The target is a metallopeptidase family protein from Arthrobacter.

Target sequence: MRGELLPAHLPGNLSRSERFEGWVSDSAERLHYFWGEPIEAAQFVVEDIPPNLEVLVARGEPAPLGSFTPAGPRRPAVVTVYRRPVETAAQSKEELPELVHDVVVEQTAHLLGMAPEAVDPGYGRTRS

Starting antibody Fv, numbered sequentially along each chain: VH: QVQLQESGPGLVKPSQTLSLTCSFSGFSLTDSNMIVGWIRQPSGKGLEWLAYILFNGMTFYNPSLKSRLTISKDTSKNQVSLKITSVTAADTAVYFCARVIKRNFVYWGQGTLVTVSS VL: DIQMTQSTSSLSASVGDRVTITCRASQRIYDLLAWYQQKPGKAVKLLIYYASSLQSGVPSRFSGSGSGTDYTLTISSLQQEDFATYFCQQSEDKHPTFGQGTKLEIK

This is the structural model for those sequences.
Amino acid sequence: MRGELLPAHLPGNLSRSERFEGWVSDSAERLHYFWGEPIEAAQFVVEDIPPNLEVLVARGEPAPLGSFTPAGPRRPAVVTVYRRPVETAAQSKEELPELVHDVVVEQTAHLLGMAPEAVDPGYGRTRS
Amino acid sequence: QVQLQESGPGLVKPSQTLSLTCSFSGFSLTDSNMIVGWIRQPSGKGLEWLAYILFNGMTFYNPSLKSRLTISKDTSKNQVSLKITSVTAADTAVYFCARVIKRNFVYWGQGTLVTVSS
Amino acid sequence: DIQMTQSTSSLSASVGDRVTITCRASQRIYDLLAWYQQKPGKAVKLLIYYASSLQSGVPSRFSGSGSGTDYTLTISSLQQEDFATYFCQQSEDKHPTFGQGTKLEIK
């Protein structure tokens, strides 16, 4: 790089959180390319941990990797990806983008009312 | 077992509307993964996708023909229909319907020839 | 839209030969590629989906490979019944497109 360094939030200096958000955004954009308006109308967000994690741990239940909130009268449908559970579930850092994509597809499956494999035939093929 | 059969007029005059019907068995239009598509093949040429219809009523159309195409379904009859308006000789082709699974055309009908001629 | 190019329109080969047919996409399609066989008087048959997965009931002499934009269909030992036209098709875009087809002639 021949110029002065730009602010830390530029592509060459993205934080872990910014990189993770980029993977979620890339997955949503790919699904929008095929499915169109239903994806465009929804929100895709990242949160660090799921709600009620203490209750889940107390019950011995695994933390969810994502969630889907249906649209309401005044709000769009929301697909949420949980960063820390996804990072914990990944077998390596190199597999994180692929795992993120599978989680986005799983939650988009709820949005579209179909199986994840129908949403994206690549679902699940890069894991195990 | 999955079977599809196209039905069409055989001969259509230029400027008229071509109407095609796909009848099928072995799956239901209400299945949550159901997609039916139409594909055509002009004589001696390749395959051209025309339209999809999904279980939830979503439709996708080939953009080069979209203003002339209408795909619809009749769930009670397990039928899908395709209409092409304002036909010309360029619309002469064998027309296929197919069941789409995981974005692939898995089960095809035998095809029906439609000739556009005076 | 994504254009699919099969650079060879026809190909001649003998029974027992290994045959490859190529397909190139105008952009990355994430292995969302299928191969179809068309014979005169027969329904079109899906052979390969997701670039390399063999459809149920398809002989194991058929295989698919490739990634990104470049994909191939291979017939490891050509049989008399493999005389047909072969099409690739992408499904990354909601507007699926087919290659122009490769006619395989057996001598």
């Amino acid at each position: 790089m021949r110029g002065e360094l730009l602010p830390a939030h530029l592509p060459g200096n993205l934080s872990r959180s910014e990189r993770f958000e980029g993977w979620v955004s890339d997955s949503a954009e790919r699904l929008h390319y095929f499915w169109g308006e239903p994806i465009e109308a929804a929100q895709f967000v990242v949160e660090d941990i799921p709600p009620n994690l203490e209750v889940l741990v107390a019950r011995g239940e695994p933390a969810p990797l994502g969630s889907f909130t249906p649209a309401g009268p005044r709000r769009p449908a929301v697909v949420t990806v949980y960063r820390r559970p996804v990072e914990t579930a990944a077998q390596s850092k190199e597999e994180l983008p692929e795992l993120v994509h599978d989680v986005v597809v799983e939650q988009t499956a709820h949005l579209l009312g179909m199986a994840p494999e129908a949403v994206d035939p690549g679902y699940g093929r890069t894991r195990s | 077992q999955v079977q599809l059969q196209e039905s069409g007029p055989g001969l259509v005059k230029p400027s008229q509307t071509l109407s095609l019907t796909c009848s099928f068995s072995g799956f239901s239009l209400t299945d949550s993964n159901m997609i039916v598509g139409w594909i055509r093949q002009p004589s001696g040429k390749g395959l051209e996708w025309l339209a999809y219809i999904l279980f939830n009523g979503m439709t996708f159309y080939n953009p080069s023909l979209k203003s002339r195409l209408t795909i619809s379904k009749d769930t009670s009859k397990n039928q899908v229909s395709l209409k092409i308006t304002s036909v010309t000789a360029a619309d002469t082709a064998v027309y296929f319907c197919a069941r789409v699974i995981k974005r692939n055309f898995v089960y095809w009908g035998q095809g029906t020839l439609v000739t556009v001629s005076s | 839209d994504i254009q699919m190019t099969q650079s060879t329109s026809s190909l001649s080969a003998s029974v027992g030969d290994r045959v490859t047919i190529t397909c190139r996409a105008s952009q990355r399609i994430y292995d969302l590629l299928a191969w179809y066989q068309q014979k005169p008087g027969k329904a079109v048959k899906l052979l390969i989906y997701y670039a390399s997965s063999l459809q149920s009931g398809v002989p194991s002499r058929f295989s698919g490979s490739g990634s990104g934009t470049d994909y191939t269909l291979t017939i490891s030992s050509l049989q008399q019944e493999d005389f047909a036209t072969y099409f690739c098709q992408q499904s990354e875009d909601k507007h699926p497109t087919f290659g122009q087809g490769t006619k395989l002639e057996i001598k």

The structures and binding effects described here may be plausible, but all are computed rather than measured.

What happens with heavy-chain R103->N + light-chain S91->I, in CDR-H3 and CDR-L3?

Result: Computed binding goes down sharply, and the starting design remains the incumbent. Heavy-chain R103 lies against target F34 and P121 and hydrogen-bonds to the V119 backbone, while light-chain S91 only grazes F34. The mutant cannot be placed reliably. Losing arginine's reach is a likely cause, but the two mutations are not tested separately.

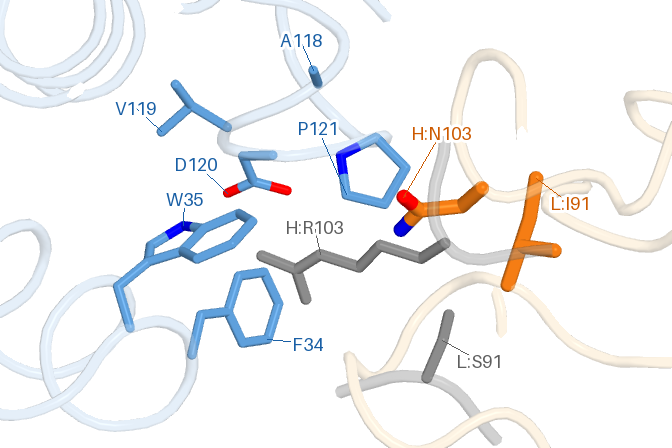
Heavy-chain R103->N + light-chain S91->I, with old side chains gray, new ones orange, and target F34, W35 and A118 to P121 blue. The close-ups each come from a single predicted structure, whose polar contacts are dashed; the discussion ignores those that don't recur across predictions.

How does heavy-chain N33->K, in CDR-H1, fare?

Result: The predicted effect is neutral, so the incumbent stays. Asparagine hydrogen-bonds to the backbone of target A115, whereas lysine finds no lasting partner. Contacts elsewhere with target P38, E117 and P121 also lapse, suggesting that neither they nor the bond contribute much here.

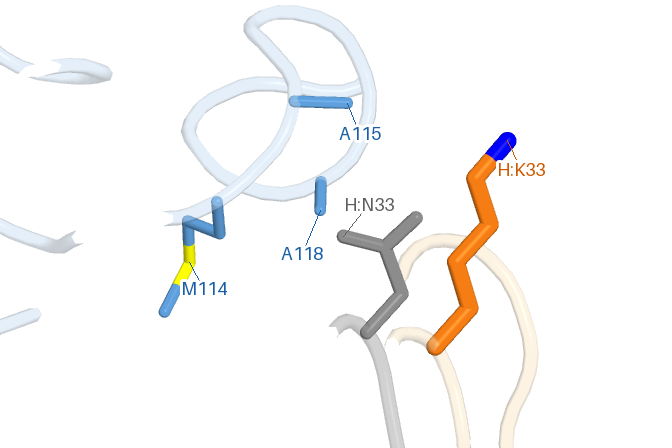
Heavy-chain N33->K beside target M114, A115 and A118.

What about its neighbor, heavy-chain S32->G?

Result: Computed binding holds about level, and the mutation is not kept. Serine brushes target G113 and M114, and glycine only M114, so there seems little to lose. The bond from heavy-chain N33 to target A115 disappears, as does the packing of light-chain Y50 against target P121.

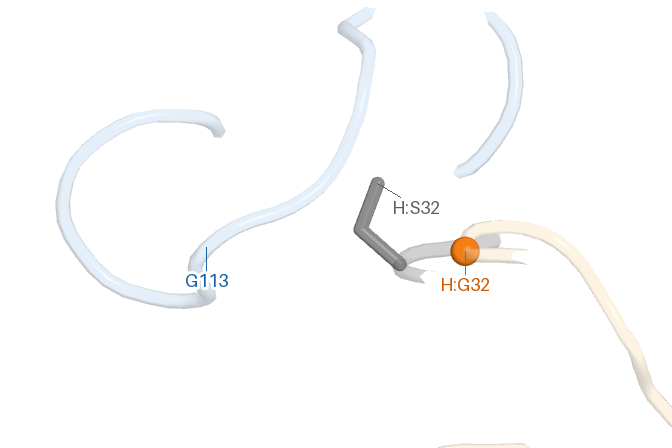
Heavy-chain S32->G near target G113.

Does heavy-chain N33->S, a shorter polar residue in CDR-H1, make a difference?

Result: It is expected neither to help nor to hurt, and the incumbent stands. Like lysine, serine gives up the bond to target A115 without replacing it, and light-chain Y50 again leaves target P121. That hydrogen bond appears dispensable.

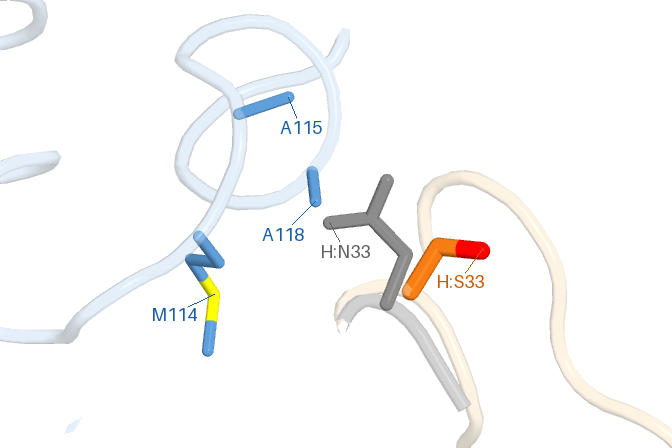
Heavy-chain N33->S with target M114, A115 and A118.

What does light-chain Q27->M do in CDR-L1?

Result: Computed binding is essentially unchanged, so glutamine stays. Its amide hydrogen-bonds to target Y33, while nonpolar methionine makes no persistent contact. Interactions elsewhere with target A115, P38 and P121 drop away too. The bond to Y33 is probably a minor contributor.

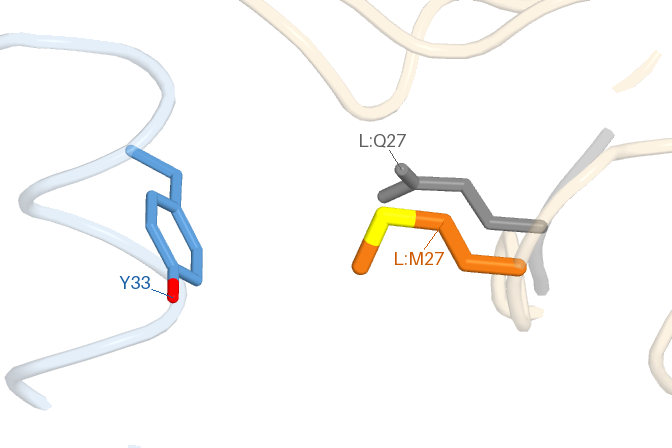
Light-chain Q27->M next to target Y33.

And light-chain L32->G, in the same loop?

Result: This is computed to be strongly unfavorable and is discarded. Leucine rests against target P121, a good nonpolar match for the proline ring. With glycine, no dependable binding pose emerges, perhaps because that surface is gone and the loop is more flexible.

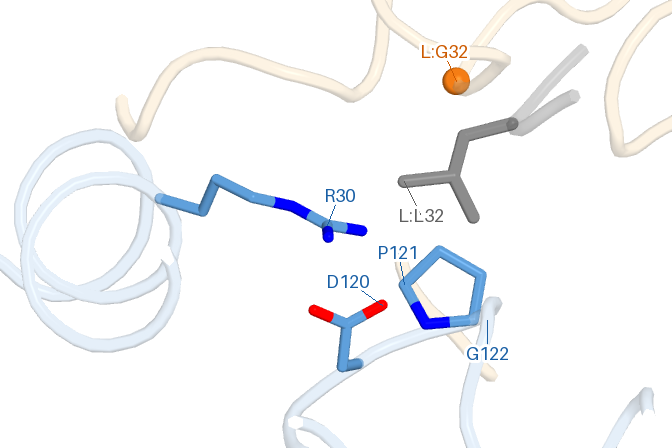
Light-chain L32->G with target R30, D120, P121 and G122.

What comes of heavy-chain R103->F, in CDR-H3?

Result: The predicted effect is positive, and this mutant becomes the incumbent. Phenylalanine gives up arginine's contact with target F34 and its bond to V119, settling against A118, D120 and P121 as the antibody shifts. Heavy-chain M58 moves from target P38 to W35, and light-chain E92 and D93 gain hydrogen bonds to target R30 and Y33, respectively. Heavy-chain N33 loses its bond to target A115, and heavy-chain K102 leaves target P121. A flat ring may suit this patch better than a flexible charged chain, though the new pose could also contribute.

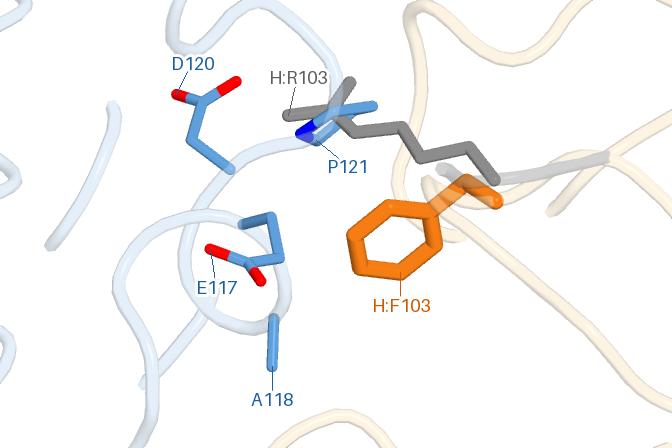
Heavy-chain R103->F, with the old binder laid onto the new pose, by target E117, A118, D120 and P121.

How does heavy-chain N33->S behave in this incumbent?

Result: Computed binding goes up greatly, and the mutation is carried forward. Asparagine now only skims target A115 and E117, and serine likewise skims A115 and A118. The gains lie nearby: heavy-chain S32 forms a backbone-to-backbone hydrogen bond with target A115, heavy-chain I35 meets target A118, and heavy-chain N56 bonds to the backbone of target L112. The smaller residue may let these loops seat more closely in the shifted pose, which would explain why the same mutation is neutral in the starting design.

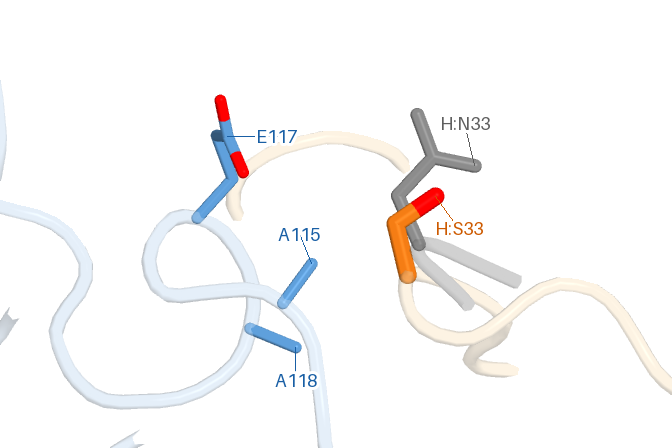
Heavy-chain N33->S alongside target A115, E117 and A118.

What is the effect of heavy-chain K102->G, in CDR-H3?

Result: It is expected to hurt badly, so lysine is retained. Lysine lies along target E117, where its positive charge suits an acidic neighbor, although no salt bridge is modelled. The glycine mutant has no trustworthy pose. Lost packing or a looser loop around heavy-chain F103 could be responsible.

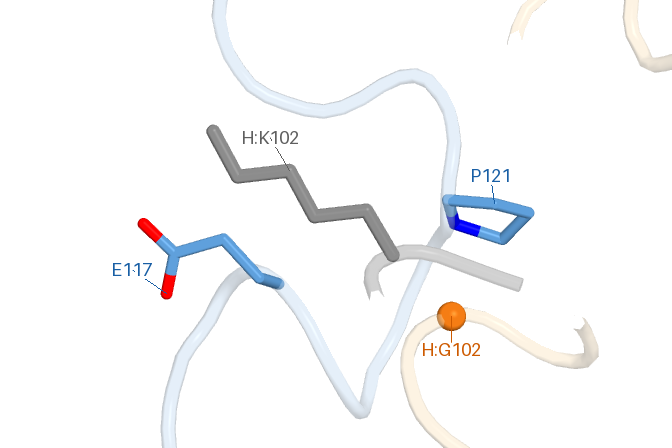
Heavy-chain K102->G near target E117 and P121.

What does light-chain L32->G do against the present incumbent?

Result: The predicted effect is again strongly negative, and leucine stays. Here it covers target P121 and G122, and without it the complex cannot be modelled with confidence. Similar outcomes in two backgrounds suggest that this side chain is an important support.

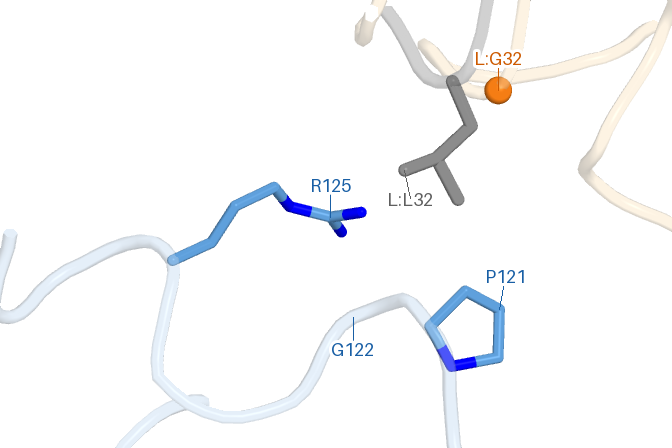
Light-chain L32->G beside target P121, G122 and R125.

How about heavy-chain F55->V, in CDR-H2?

Result: The mutation is computed to be favorable and joins the incumbent. Phenylalanine by now makes only glancing contact with target G113 and M114, whereas valine sits against M114. Heavy-chain S32 gives up its own packing on that methionine. A compact, branched hydrophobic group seems to fit here more easily than a ring.

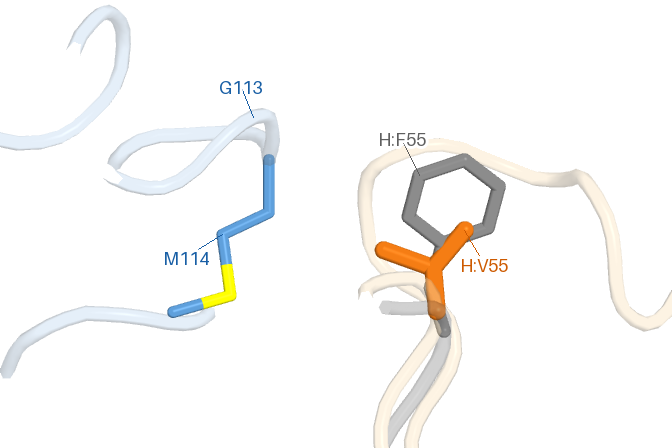
Heavy-chain F55->V by target G113 and M114.

What follows from heavy-chain L54->F + F103->W, in CDR-H2 and CDR-H3?

Result: Computed binding goes up, and both mutations are kept. Heavy-chain F54 touches target W35 and M114, as leucine does. Heavy-chain W103 keeps target A118, D120 and P121, loses V119, reaches F34 and W35, and hydrogen-bonds to the E117 backbone. Light-chain K94 also gains a bond to the backbone of target F34. Tryptophan's larger ring and NH donor plausibly account for its added contacts, but neither mutation can be credited alone.

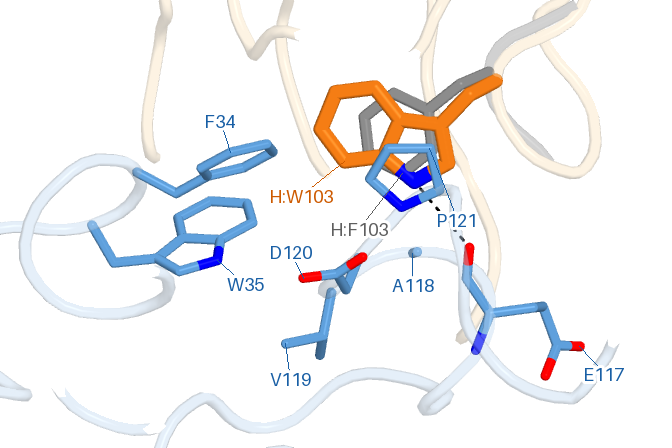
Heavy-chain F103->W among target F34, W35 and E117 to P121.

Does heavy-chain F60->L, in CDR-H2, change anything?

Result: It is computed to be about neutral and is not adopted. Phenylalanine contacts target F34 and W35, while leucine keeps only W35. Light-chain K94 loses its bond to target F34, and light-chain L32 its contact with target R125. Hydrophobic cover for W35 may be all this position needs to supply.

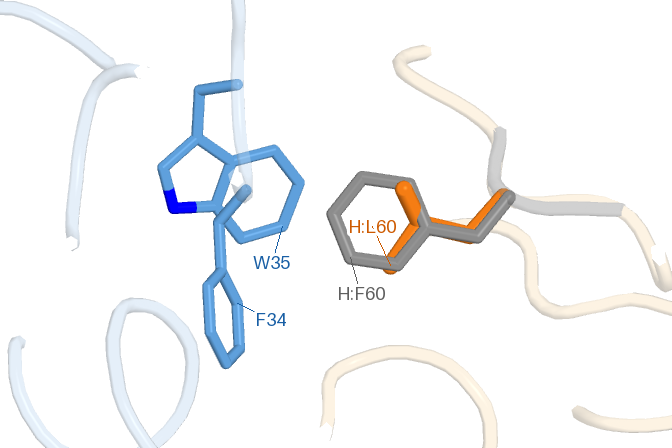
Heavy-chain F60->L against target F34 and W35.

How does light-chain D31->R + Y50->F, in CDR-L1 and CDR-L2, compare?

Result: Computed binding scarcely moves, leaving the incumbent in place. Light-chain D31 only brushes target R125, and arginine there has no stable contact. Light-chain Y50 leans on R125, which phenylalanine merely grazes, and light-chain L32 loses it as well. Packing around R125 therefore looks secondary, though the two mutations could offset each other.

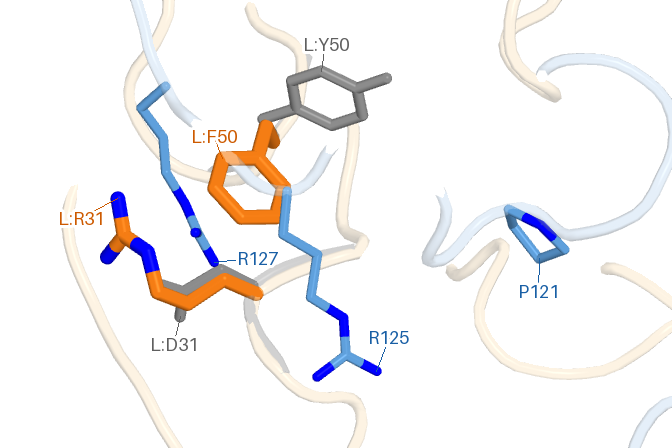
Light-chain D31->R + Y50->F near target P121, R125 and R127.

Which design ranks best overall?

It carries heavy-chain N33->S + L54->F + F55->V + R103->W with an unchanged light chain. Its modelled interface is confident, and its computed binding is far better than the starting design's.

Final sequence: VH: QVQLQESGPGLVKPSQTLSLTCSFSGFSLTDSSMIVGWIRQPSGKGLEWLAYIFVNGMTFYNPSLKSRLTISKDTSKNQVSLKITSVTAADTAVYFCARVIKWNFVYWGQGTLVTVSS VL: DIQMTQSTSSLSASVGDRVTITCRASQRIYDLLAWYQQKPGKAVKLLIYYASSLQSGVPSRFSGSGSGTDYTLTISSLQQEDFATYFCQQSEDKHPTFGQGTKLEIK

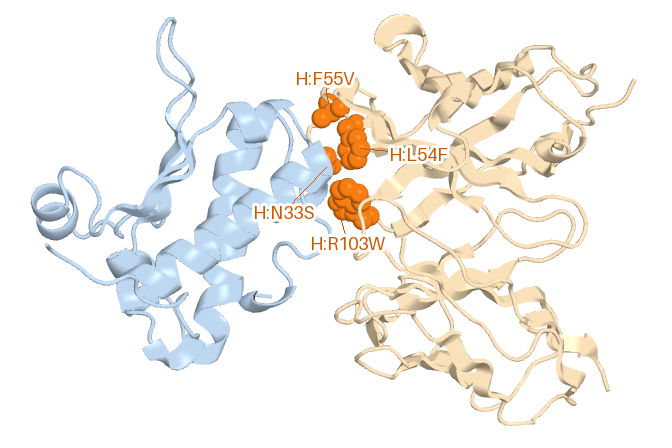
The whole final complex, with the target pale blue, the binder pale orange and side chains that differ from the start as orange spheres.

What does this target want from a binder?

The predictions favor hydrophobic cover for two neighboring target patches: helical F34 and W35, and the stretch from M114 to P121. A large aromatic at heavy-chain 103 suits this surface, with tryptophan spanning both patches. Around it, the best design has phenylalanine at heavy-chain 54, compact valine at 55, and phenylalanine at 60, where leucine does about as well. With phenylalanine at heavy-chain 103, small serine is favored at heavy-chain 33, apparently letting nearby residues bond to the target backbone.

Polar contacts complete the modelled interface: light-chain E92 forms a salt bridge with target R30, and light-chain D93 and K94 hydrogen-bond around target Y33 and F34, though none of these positions is varied.

The predictions argue against glycine in place of light-chain L32 or heavy-chain K102, which appear to need their nonpolar bulk and long side chain, respectively. They also disfavor heavy-chain R103->N + light-chain S91->I as a pair. The changes tried at heavy-chain 32 and light-chain 27, 31 and 50 offer no expected gain.